Antibody binding to a CopG family transcriptional regulator

A tyrosine projects from a helix of the target, a CopG family transcriptional regulator from Chloroflexota, and meets both chains of the starting antibody Fv. All structures here are computed models, and the binding outcomes drawn from them are predictions, not measurements.

Target: MAESGFAAIQRSQIEITIGELLLSSDYYMRESIVERLRHMIAHADPSLDISKLSEAAREELVEVGLLPEQ

Starting Fv: VH: QVQLQQSGAELAKPGASVNLSCKASGYTSTLKIVHWVKQRPGQGLEWIGYIYAGSGLISYNQQFKDKATLTADKSSSTAYMQLSRLTYEDSSVYYCARDRYSPEYGAFLIGVWGTGTTVTVSS VL: DVLMTQIPLSLPVSLGDQASISCRSSQNLLGSNGNNYLEWYLQKPGQSPKLLIYKASNRISGVPDRFSGSGSGTDFTLKISRVEAEDLGVYYCFQKMHKPHTFGSGTKLEIK

The predicted pose of the binder on its target:
């Protein structure tokens, strides 16, 4: 199944949001960002291709429990 | 179980610098956020700052900004703290502690602490 | 800096007693998400600190249910319903809402 253009946009937004998490210094902000990521993943287009996320982004999603370990 | 292994005791002269290390080992040996904490003999705990091992983002307690320099090496799962221009007031035990998101608790938690490194500044 | 005031500084008890430790913060620790960014740590003699309670009232796995945290905003309490020998040591509250993050002065729980 090929990733749709809409799913690619969602993936780019996930990438950006992970970048915000990695730069946040506030505990309540970091926890809020994780919850936003959870929502984004839960509502993502089924064609979204996780393998196209950067390695840093995939590692962080595994770390916060939003992606299973490979 | 993750453990934080801290470098051995340091004996230094006033004016010198020392480098302390904090290496993650065990089941998942990745560093995430590493805090450093000072404890003078018989005294309470003081927060020095933290470093994100991945991004290199650092947050210092202003009292330690000109004293401590935090770095991390993600590939070796090791965080470092250099203490510079040592004085007798720097004689303390220094702890590192790992902070990471716990999906079970839904929180960032400082759940693993190193055993501490004693620094003694003496002429 | 946020001042964390603990009372008492020394708490002598007999085993089986209830213990109560107060922690007051000079600034509000309640986040807009409804969580209090206040933690409790125990440091046993010769050991590093260990996290017991996070977000004011939540126990870490493995912490006995005789430990309970309560409070919100600026006033927090740690209670131990029946003190055991393994509970002895110095208890610290720690705020991580404001920078720099700060510890309380500590409460030494010790045998009478």
């Amino acid at each position: 199944m090929a990733e749709s253009g809409f799913a690619a946009i969602q993936r780019s937004q996930i990438e950006i949001t992970i970048g915000e998490l990695l730069l946040s210094s506030d505990y309540y902000m970091r926890e809020s960002i994780v919850e936003r990521l959870r929502h984004m993943i839960a509502h993502a287009d089924p064609s979204l291709d996780i393998s196209k996320l950067s390695e840093a982004a995939r590692e962080e999603l595994v770390e916060v429990g939003l992606l299973p370990e490979q | 179980q993750v453990q934080l292994q801290q470098s051995g005791a340091e004996l230094a002269k006033p004016g010198a610098s020392v480098n302390l290390s904090c290496k993650a080992s065990g089941y998942t040996s990745t560093l995430k956020i590493v805090h450093w904490v000072k404890q003078r003999p018989g005294q309470g705990l003081e927060w020095i700052g933290y470093i994100y091992a991945g991004s290199g983002l650092i947050s210092y307690n202003q009292q330690f900004k000109d004293k401590a320099t935090l770095t991390a090496d993600k590939s070796s799962s090791t965080a470092y703290m250099q203490l510079s221009r040592l004085t007798y007031e720097d004689s303390s035990v220094y702890y590192c502690a790992r902070d990471r998101y716990s999906p079970e608790y839904g929180a960032f938690l400082i759940g693993v602490w190193g055993t501490g490194t004693t620094v003694t500044v003496s002429s | 800096d946020v001042l964390m005031t603990q009372i008492p500084l020394s708490l002598p008890v007999s085993l089986g007693d209830q213990a109560s430790i107060s922690c007051r913060s000079s600034q509000n620790l309640l986040g807009s998400n409804g969580n209090n960014y206040l933690e409790w740590y125990l440091q046993k003699p010769g050991q590093s600190p260990k996290l017991l309670i996070y977000k004011a009232s939540n126990r870490i796995s493995g912490v006995p249910d005789r430990f309970s945290g309560s409070g919100s905003g600026t006033d927090f309490t740690l209670k131990i319903s029946r003190v055991e020998a393994e509970d002895l040591g110095v208890y610290y509250c720690f705020q991580k809402m404001h920078k720099p993050h700060t510890f309380g002065s500590g409460t030494k729980l010790e045998i009478k």

Numbering is sequential along each chain, not by an antibody scheme, and that target tyrosine is Tyr27. Each variant is built from and compared with the incumbent, the best design so far.

1. Heavy-chain p.Tyr52Val removes a ring that rests against target Leu22 and Arg30 and hydrogen-bonds to the latter. Would you keep this variant or drop it? Result: Either way; predicted binding hardly shifts, and the incumbent stays. Valine makes no lasting contact, suggesting that the ring's interactions are dispensable here.

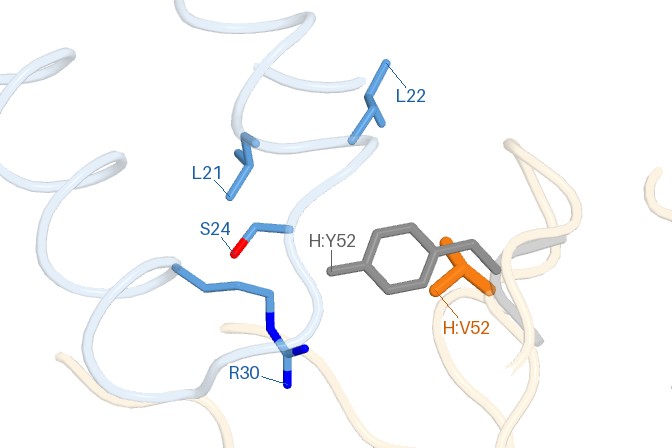
Heavy-chain p.Tyr52Val, with the old side chain gray, the new one orange, and target Leu21, Leu22, Ser24 and Arg30 blue. Each close-up shows one of several predicted models, with close polar atoms joined by dashes; the description keeps to bonds found in a majority of the models.

2. Heavy-chain Tyr101 lies against target Val34 and Val64 and hydrogen-bonds to Arg38. Statement: p.Tyr101Arg would impair recognition of the target. True? Result: True, predicted recognition is impaired. Arginine still reaches both valines and bonds to the Val64 backbone, but loses the Arg38 bond. A flexible cation probably suits this greasy patch beside a target arginine less well than a ring.

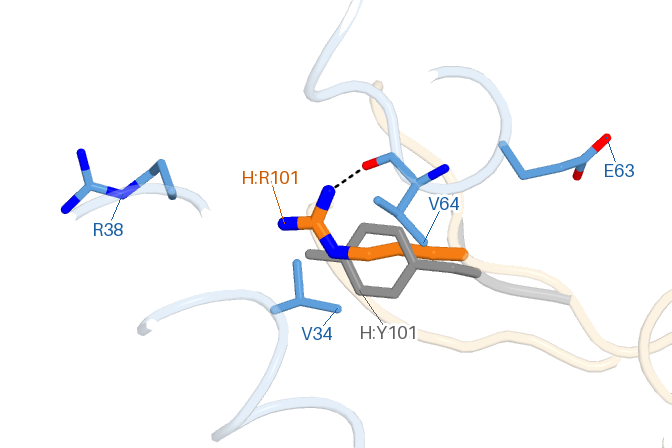
Heavy-chain p.Tyr101Arg with target Val34, Arg38, Glu63 and Val64.

3. Heavy-chain Ile33 grazes target Arg30, while heavy-chain Asp99 touches and hydrogen-bonds to target Tyr27. If p.Ile33Asp and p.Asp99Tyr were made, would binding suffer? Result: Yes, binding is predicted to suffer. The new aspartate forms a salt bridge with Arg30, and the new tyrosine meets Tyr27 without a hydrogen bond. Losing that bond may outweigh the bridge, though neither edit is tested alone.

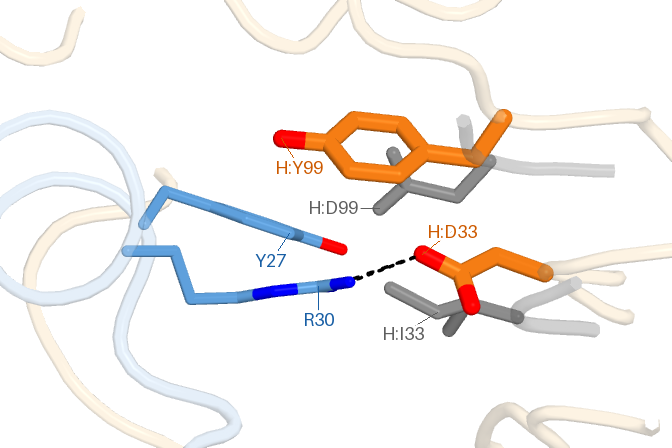
Heavy-chain p.Asp99Tyr and p.Ile33Asp with target Tyr27 and Arg30.

4. Heavy-chain p.Tyr52Lys replaces the ring contacting target Leu22 and Arg30, and light-chain p.Asn33Asp alters a residue skimming target Tyr28 and Glu31. Does this variant lose affinity? Result: No, predicted affinity is roughly preserved, and the incumbent stays. Lysine hydrogen-bonds to the backbone of target Leu21 and Ser24. These bonds may offset the like charges now close together: lysine beside Arg30, and aspartate beside Glu31.

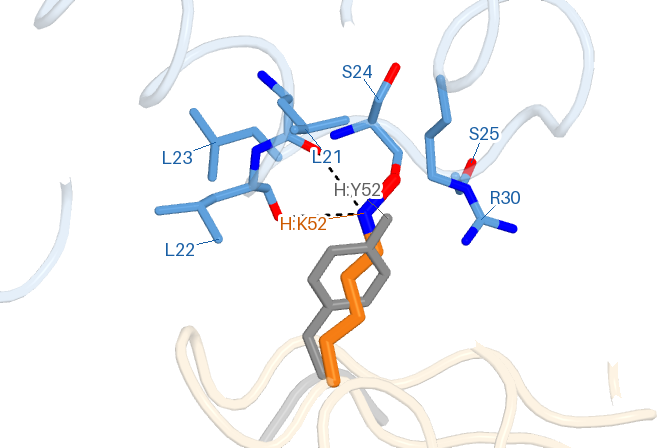
Heavy-chain p.Tyr52Lys with target Leu21, Leu22, Ser24 and Arg30.

5. Heavy-chain p.His35Met replaces a hydrogen-bond partner of target Tyr27, and heavy-chain p.Phe108Tyr adds a hydroxyl to a ring nestled among target Tyr27, Arg30, Glu31 and Val34. Would you keep this variant or drop it? Result: Keep it; predicted binding improves, making this the incumbent. Methionine has no persistent contact, while tyrosine retains a backbone bond to Glu31 and the ring's neighbors except Val34. The contacts do not explain the gain, and neither edit can claim it alone.

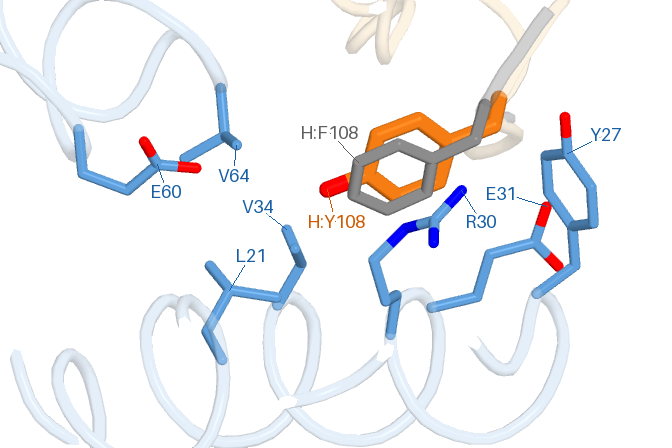
Heavy-chain p.Phe108Tyr with target residues including Tyr27, Arg30, Glu31 and Val34.

6. Heavy-chain Tyr101 engages target Val34, Val64 and Arg38, while light-chain Asn33 brushes target Tyr28 and Ser32. Statement: p.Tyr101Pro with p.Asn33Lys would impair recognition. True? Result: True, modeled recognition is severely impaired. Neither new residue holds the target, the binder shifts, and heavy-chain Tyr50 and Tyr52 lose contact with target Ser25 and Leu22, respectively. The missing ring is a likely cause, though proline's rigidity or the lysine may contribute.

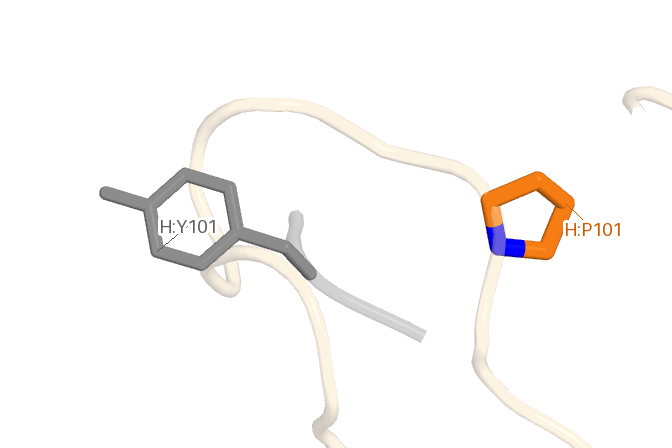
Heavy-chain p.Tyr101Pro, with the old binder superimposed on the new pose.

7. Heavy-chain p.Tyr101Ala trims the ring that meets target Val34, Val64 and Arg38, and light-chain p.Asn35Tyr enlarges a residue with no regular target partner. If both were made, would binding suffer? Result: Yes, predicted binding suffers greatly. Alanine scarcely reaches Val64, and heavy-chain Arg100 loses its salt bridge to target Glu63. The new tyrosine leans on target Glu31 but apparently cannot compensate for the uncovered valines.

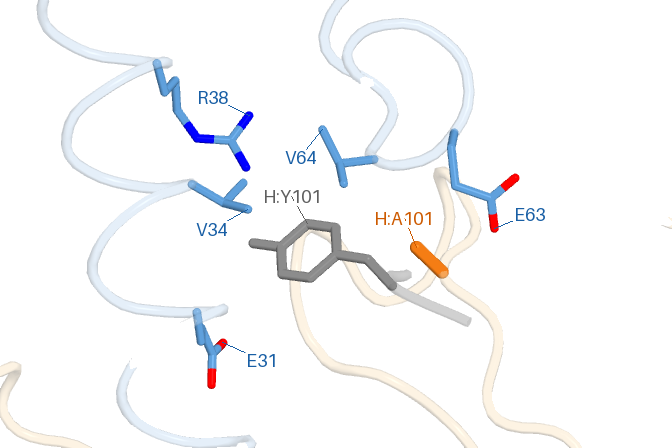
Heavy-chain p.Tyr101Ala with target Glu31, Val34, Arg38, Glu63 and Val64.

8. Heavy-chain Lys32 rests against target Glu63. Does the p.Lys32Arg variant lose affinity? Result: Yes, computed affinity falls. Arginine keeps that contact, but the salt bridge from heavy-chain Arg100 to Glu63 disappears. Although charge is conserved, the bulkier group may disturb this neighboring pair, at a cost that new contacts with target Arg30 elsewhere do not repay.

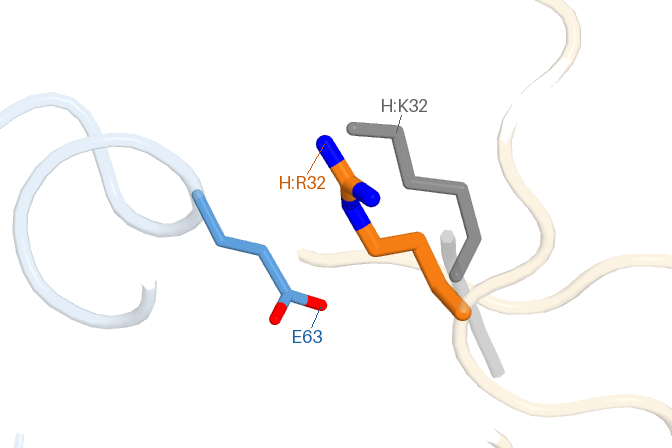
Heavy-chain p.Lys32Arg with target Glu63.

9. Heavy-chain p.Pro103Ile and p.Gly106His replace residues that only skim the target, the proline at Val64 and Gly65 and the glycine at Glu31. Would you keep this variant or drop it? Result: Either way; predicted binding is about level, so the incumbent stands. Isoleucine reaches target Leu66, and both the histidine and heavy-chain Tyr101 hydrogen-bond to target Glu35. These additions may merely repay the cost of displacing water, or balance heavy-chain Tyr52 leaving target Leu22.

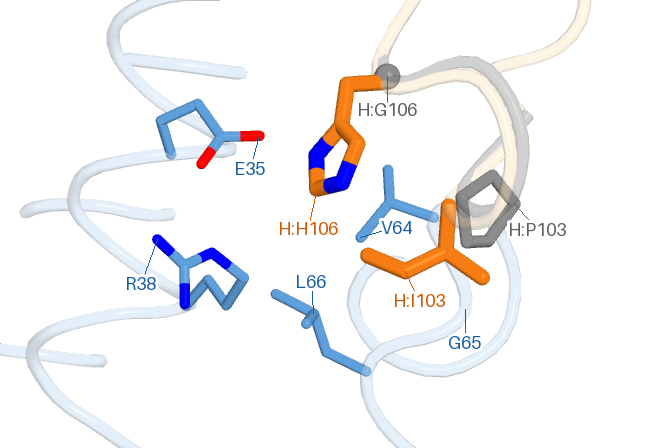
Heavy-chain p.Pro103Ile and p.Gly106His with target Glu35, Arg38, Val64, Gly65 and Leu66.

10. In the incumbent, heavy-chain Tyr52 touches target Leu22 and hydrogen-bonds to Glu60, while light-chain Lys55 forms a salt bridge with target Glu31. Statement: p.Tyr52Leu with p.Lys55Glu would impair recognition. True? Result: True, predicted recognition is far poorer. The model cannot place the binder reliably, so new contacts are unknown. Since heavy-chain position 52 tolerates valine, the charge reversal facing Glu31 is the likelier cause, though it is not isolated.

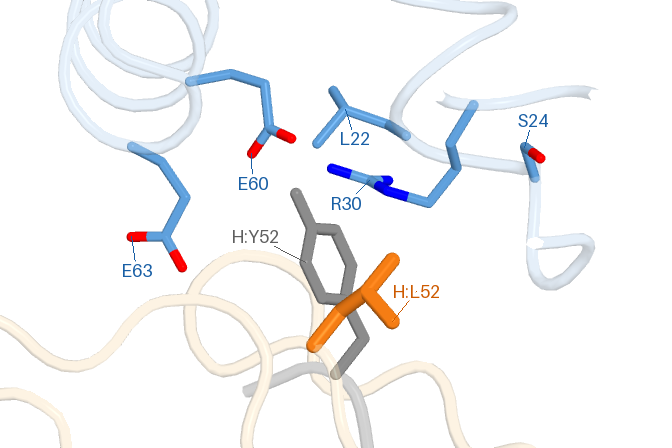
Heavy-chain p.Tyr52Leu with target Leu22, Ser24, Arg30, Glu60 and Glu63.

11. Light-chain Gly31 has no sustained contact with the target. If p.Gly31Ala were made, would binding suffer? Result: No, binding is actually predicted to improve, and this variant becomes the incumbent. The added methyl group settles against target Tyr28. It probably covers part of the aromatic surface, and may also steady the loop, since alanine is less flexible than glycine.

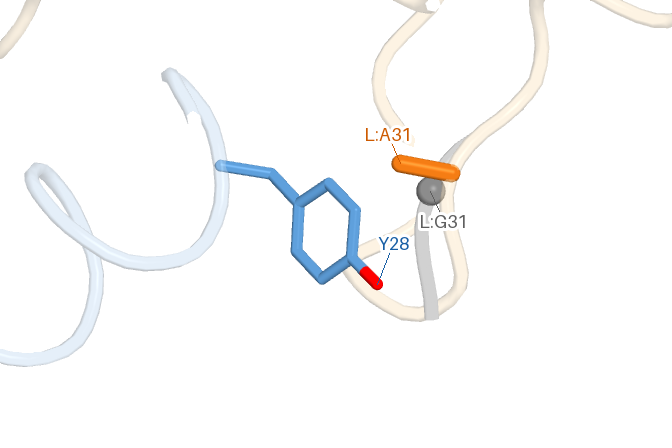
Light-chain p.Gly31Ala with target Tyr28.

12. Heavy-chain p.Gly111Glu alters a residue that does not engage the target, and light-chain p.Ser32Asp one that lightly touches target Tyr28. Does this variant lose affinity? Result: Yes, predicted affinity drops. Neither carboxylate finds a target partner, so contacts explain little. Repulsion from this glutamate-rich site or altered loop shape could be responsible.

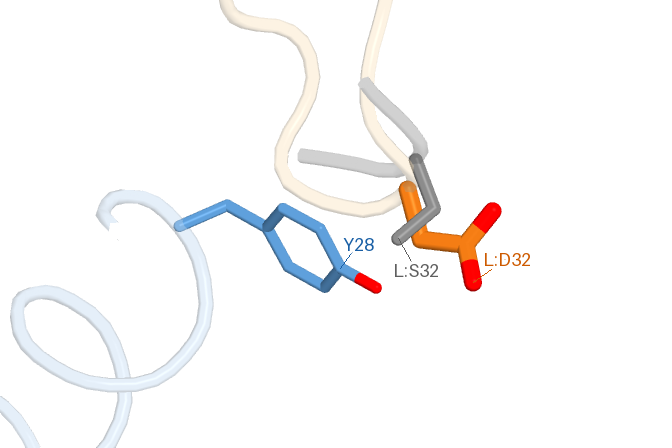
Light-chain p.Ser32Asp with target Tyr28.

13. Light-chain Asn33 now sits against target Tyr28. Would you keep the p.Asn33Asp variant or drop it? Result: Drop it; modeled binding suffers. Aspartate gives up that contact and lies near target Glu31, which probably repels it. Heavy-chain Ser55 also loses its bond to the target Leu22 backbone. In variant 4, the accompanying edit or the different background may mask this cost.

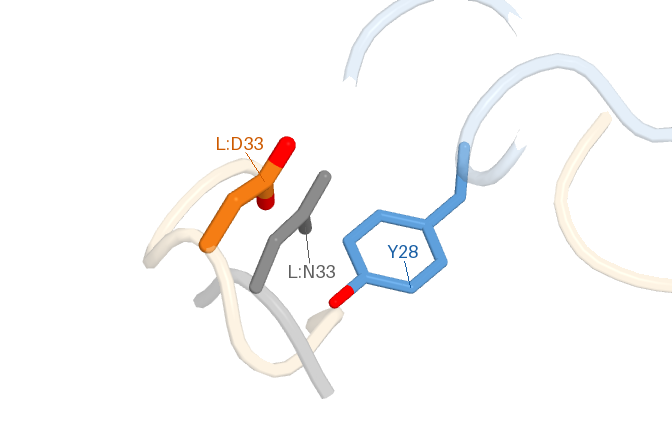
Light-chain p.Asn33Asp with target Tyr28.

14. Heavy-chain Met35 lacks a stable target partner, and heavy-chain Gly106 just reaches target Glu31. If p.Met35His and p.Gly106Tyr were made, would binding suffer? Result: No, predicted binding improves, and both edits enter the incumbent. The restored histidine hydrogen-bonds to target Tyr27, and the tyrosine lies against target Arg38, plausibly a favorable pairing of ring and cation. Heavy-chain Tyr101 also gains a bond to target Glu35. Either edit, or both, may account for the improvement.

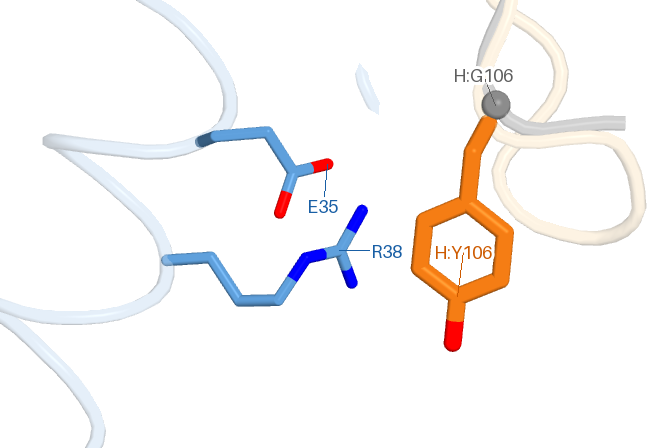
Heavy-chain p.Gly106Tyr with target Glu35 and Arg38.

15. Heavy-chain p.Tyr52Met replaces the ring contacting target Leu22 and Glu60, and heavy-chain p.Ala107Val enlarges a residue grazing target Glu31. Does this variant lose affinity? Result: Yes, predicted affinity falls sharply. Methionine meets target Ser25 and Arg30, valine presses on Glu31, and heavy-chain Lys74 loses its salt bridge to target Glu59. Given the earlier tolerance at position 52, the branched valine may be crowding the interface, but the edits are not separated.

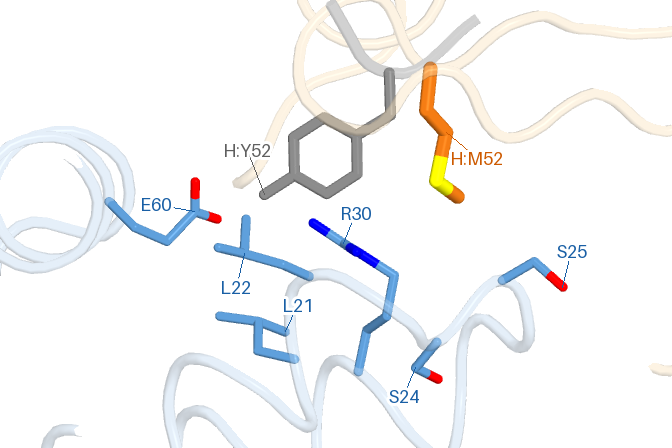
Heavy-chain p.Tyr52Met with target residues including Leu22, Ser25, Arg30 and Glu60.

The best design overall is variant 14, which has a confidently modeled interface and is predicted to bind far better than the start. It carries heavy-chain p.Gly106Tyr and p.Phe108Tyr and light-chain p.Gly31Ala, with heavy-chain His35 restored.

Final Fv: VH: QVQLQQSGAELAKPGASVNLSCKASGYTSTLKIVHWVKQRPGQGLEWIGYIYAGSGLISYNQQFKDKATLTADKSSSTAYMQLSRLTYEDSSVYYCARDRYSPEYYAYLIGVWGTGTTVTVSS VL: DVLMTQIPLSLPVSLGDQASISCRSSQNLLASNGNNYLEWYLQKPGQSPKLLIYKASNRISGVPDRFSGSGSGTDFTLKISRVEAEDLGVYYCFQKMHKPHTFGSGTKLEIK

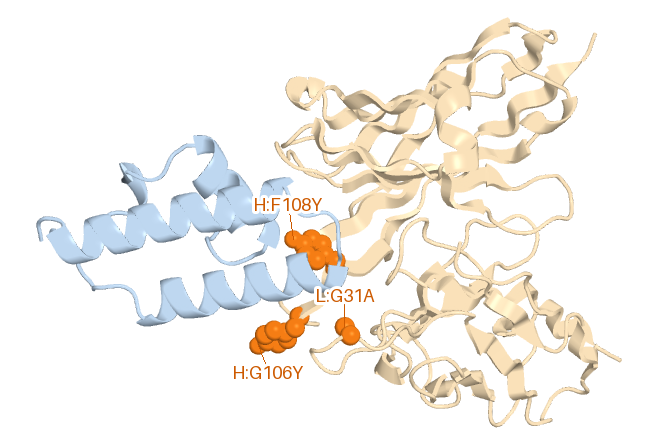
The whole final complex, with the target pale blue, the binder pale orange, and side chains that differ from the start as orange spheres.

The predictions favor aromatic side chains along the target helix: heavy-chain Tyr101 over target Val34 and Val64, heavy-chain Tyr108 between target Tyr27 and Val34, and probably heavy-chain Tyr106 against target Arg38. They also favor hydrogen bonding to target Tyr27, supplied by heavy-chain Asp99 and His35, although the histidine appears replaceable. Target Tyr28 is best served by a small nonpolar group at light-chain position 31. Positive partners meet the target's glutamates: light-chain Lys55 for Glu31, heavy-chain Lys74 for Glu59, and heavy-chain Arg100 for Glu63 and Glu69.

Heavy-chain position 52 appears more forgiving, though its leucine and methionine variants fare poorly alongside other edits. The predictions argue against replacing heavy-chain Tyr101, putting arginine at heavy-chain position 32, adding light-chain acids near target Tyr28 and Glu31, and, less certainly, enlarging heavy-chain Ala107.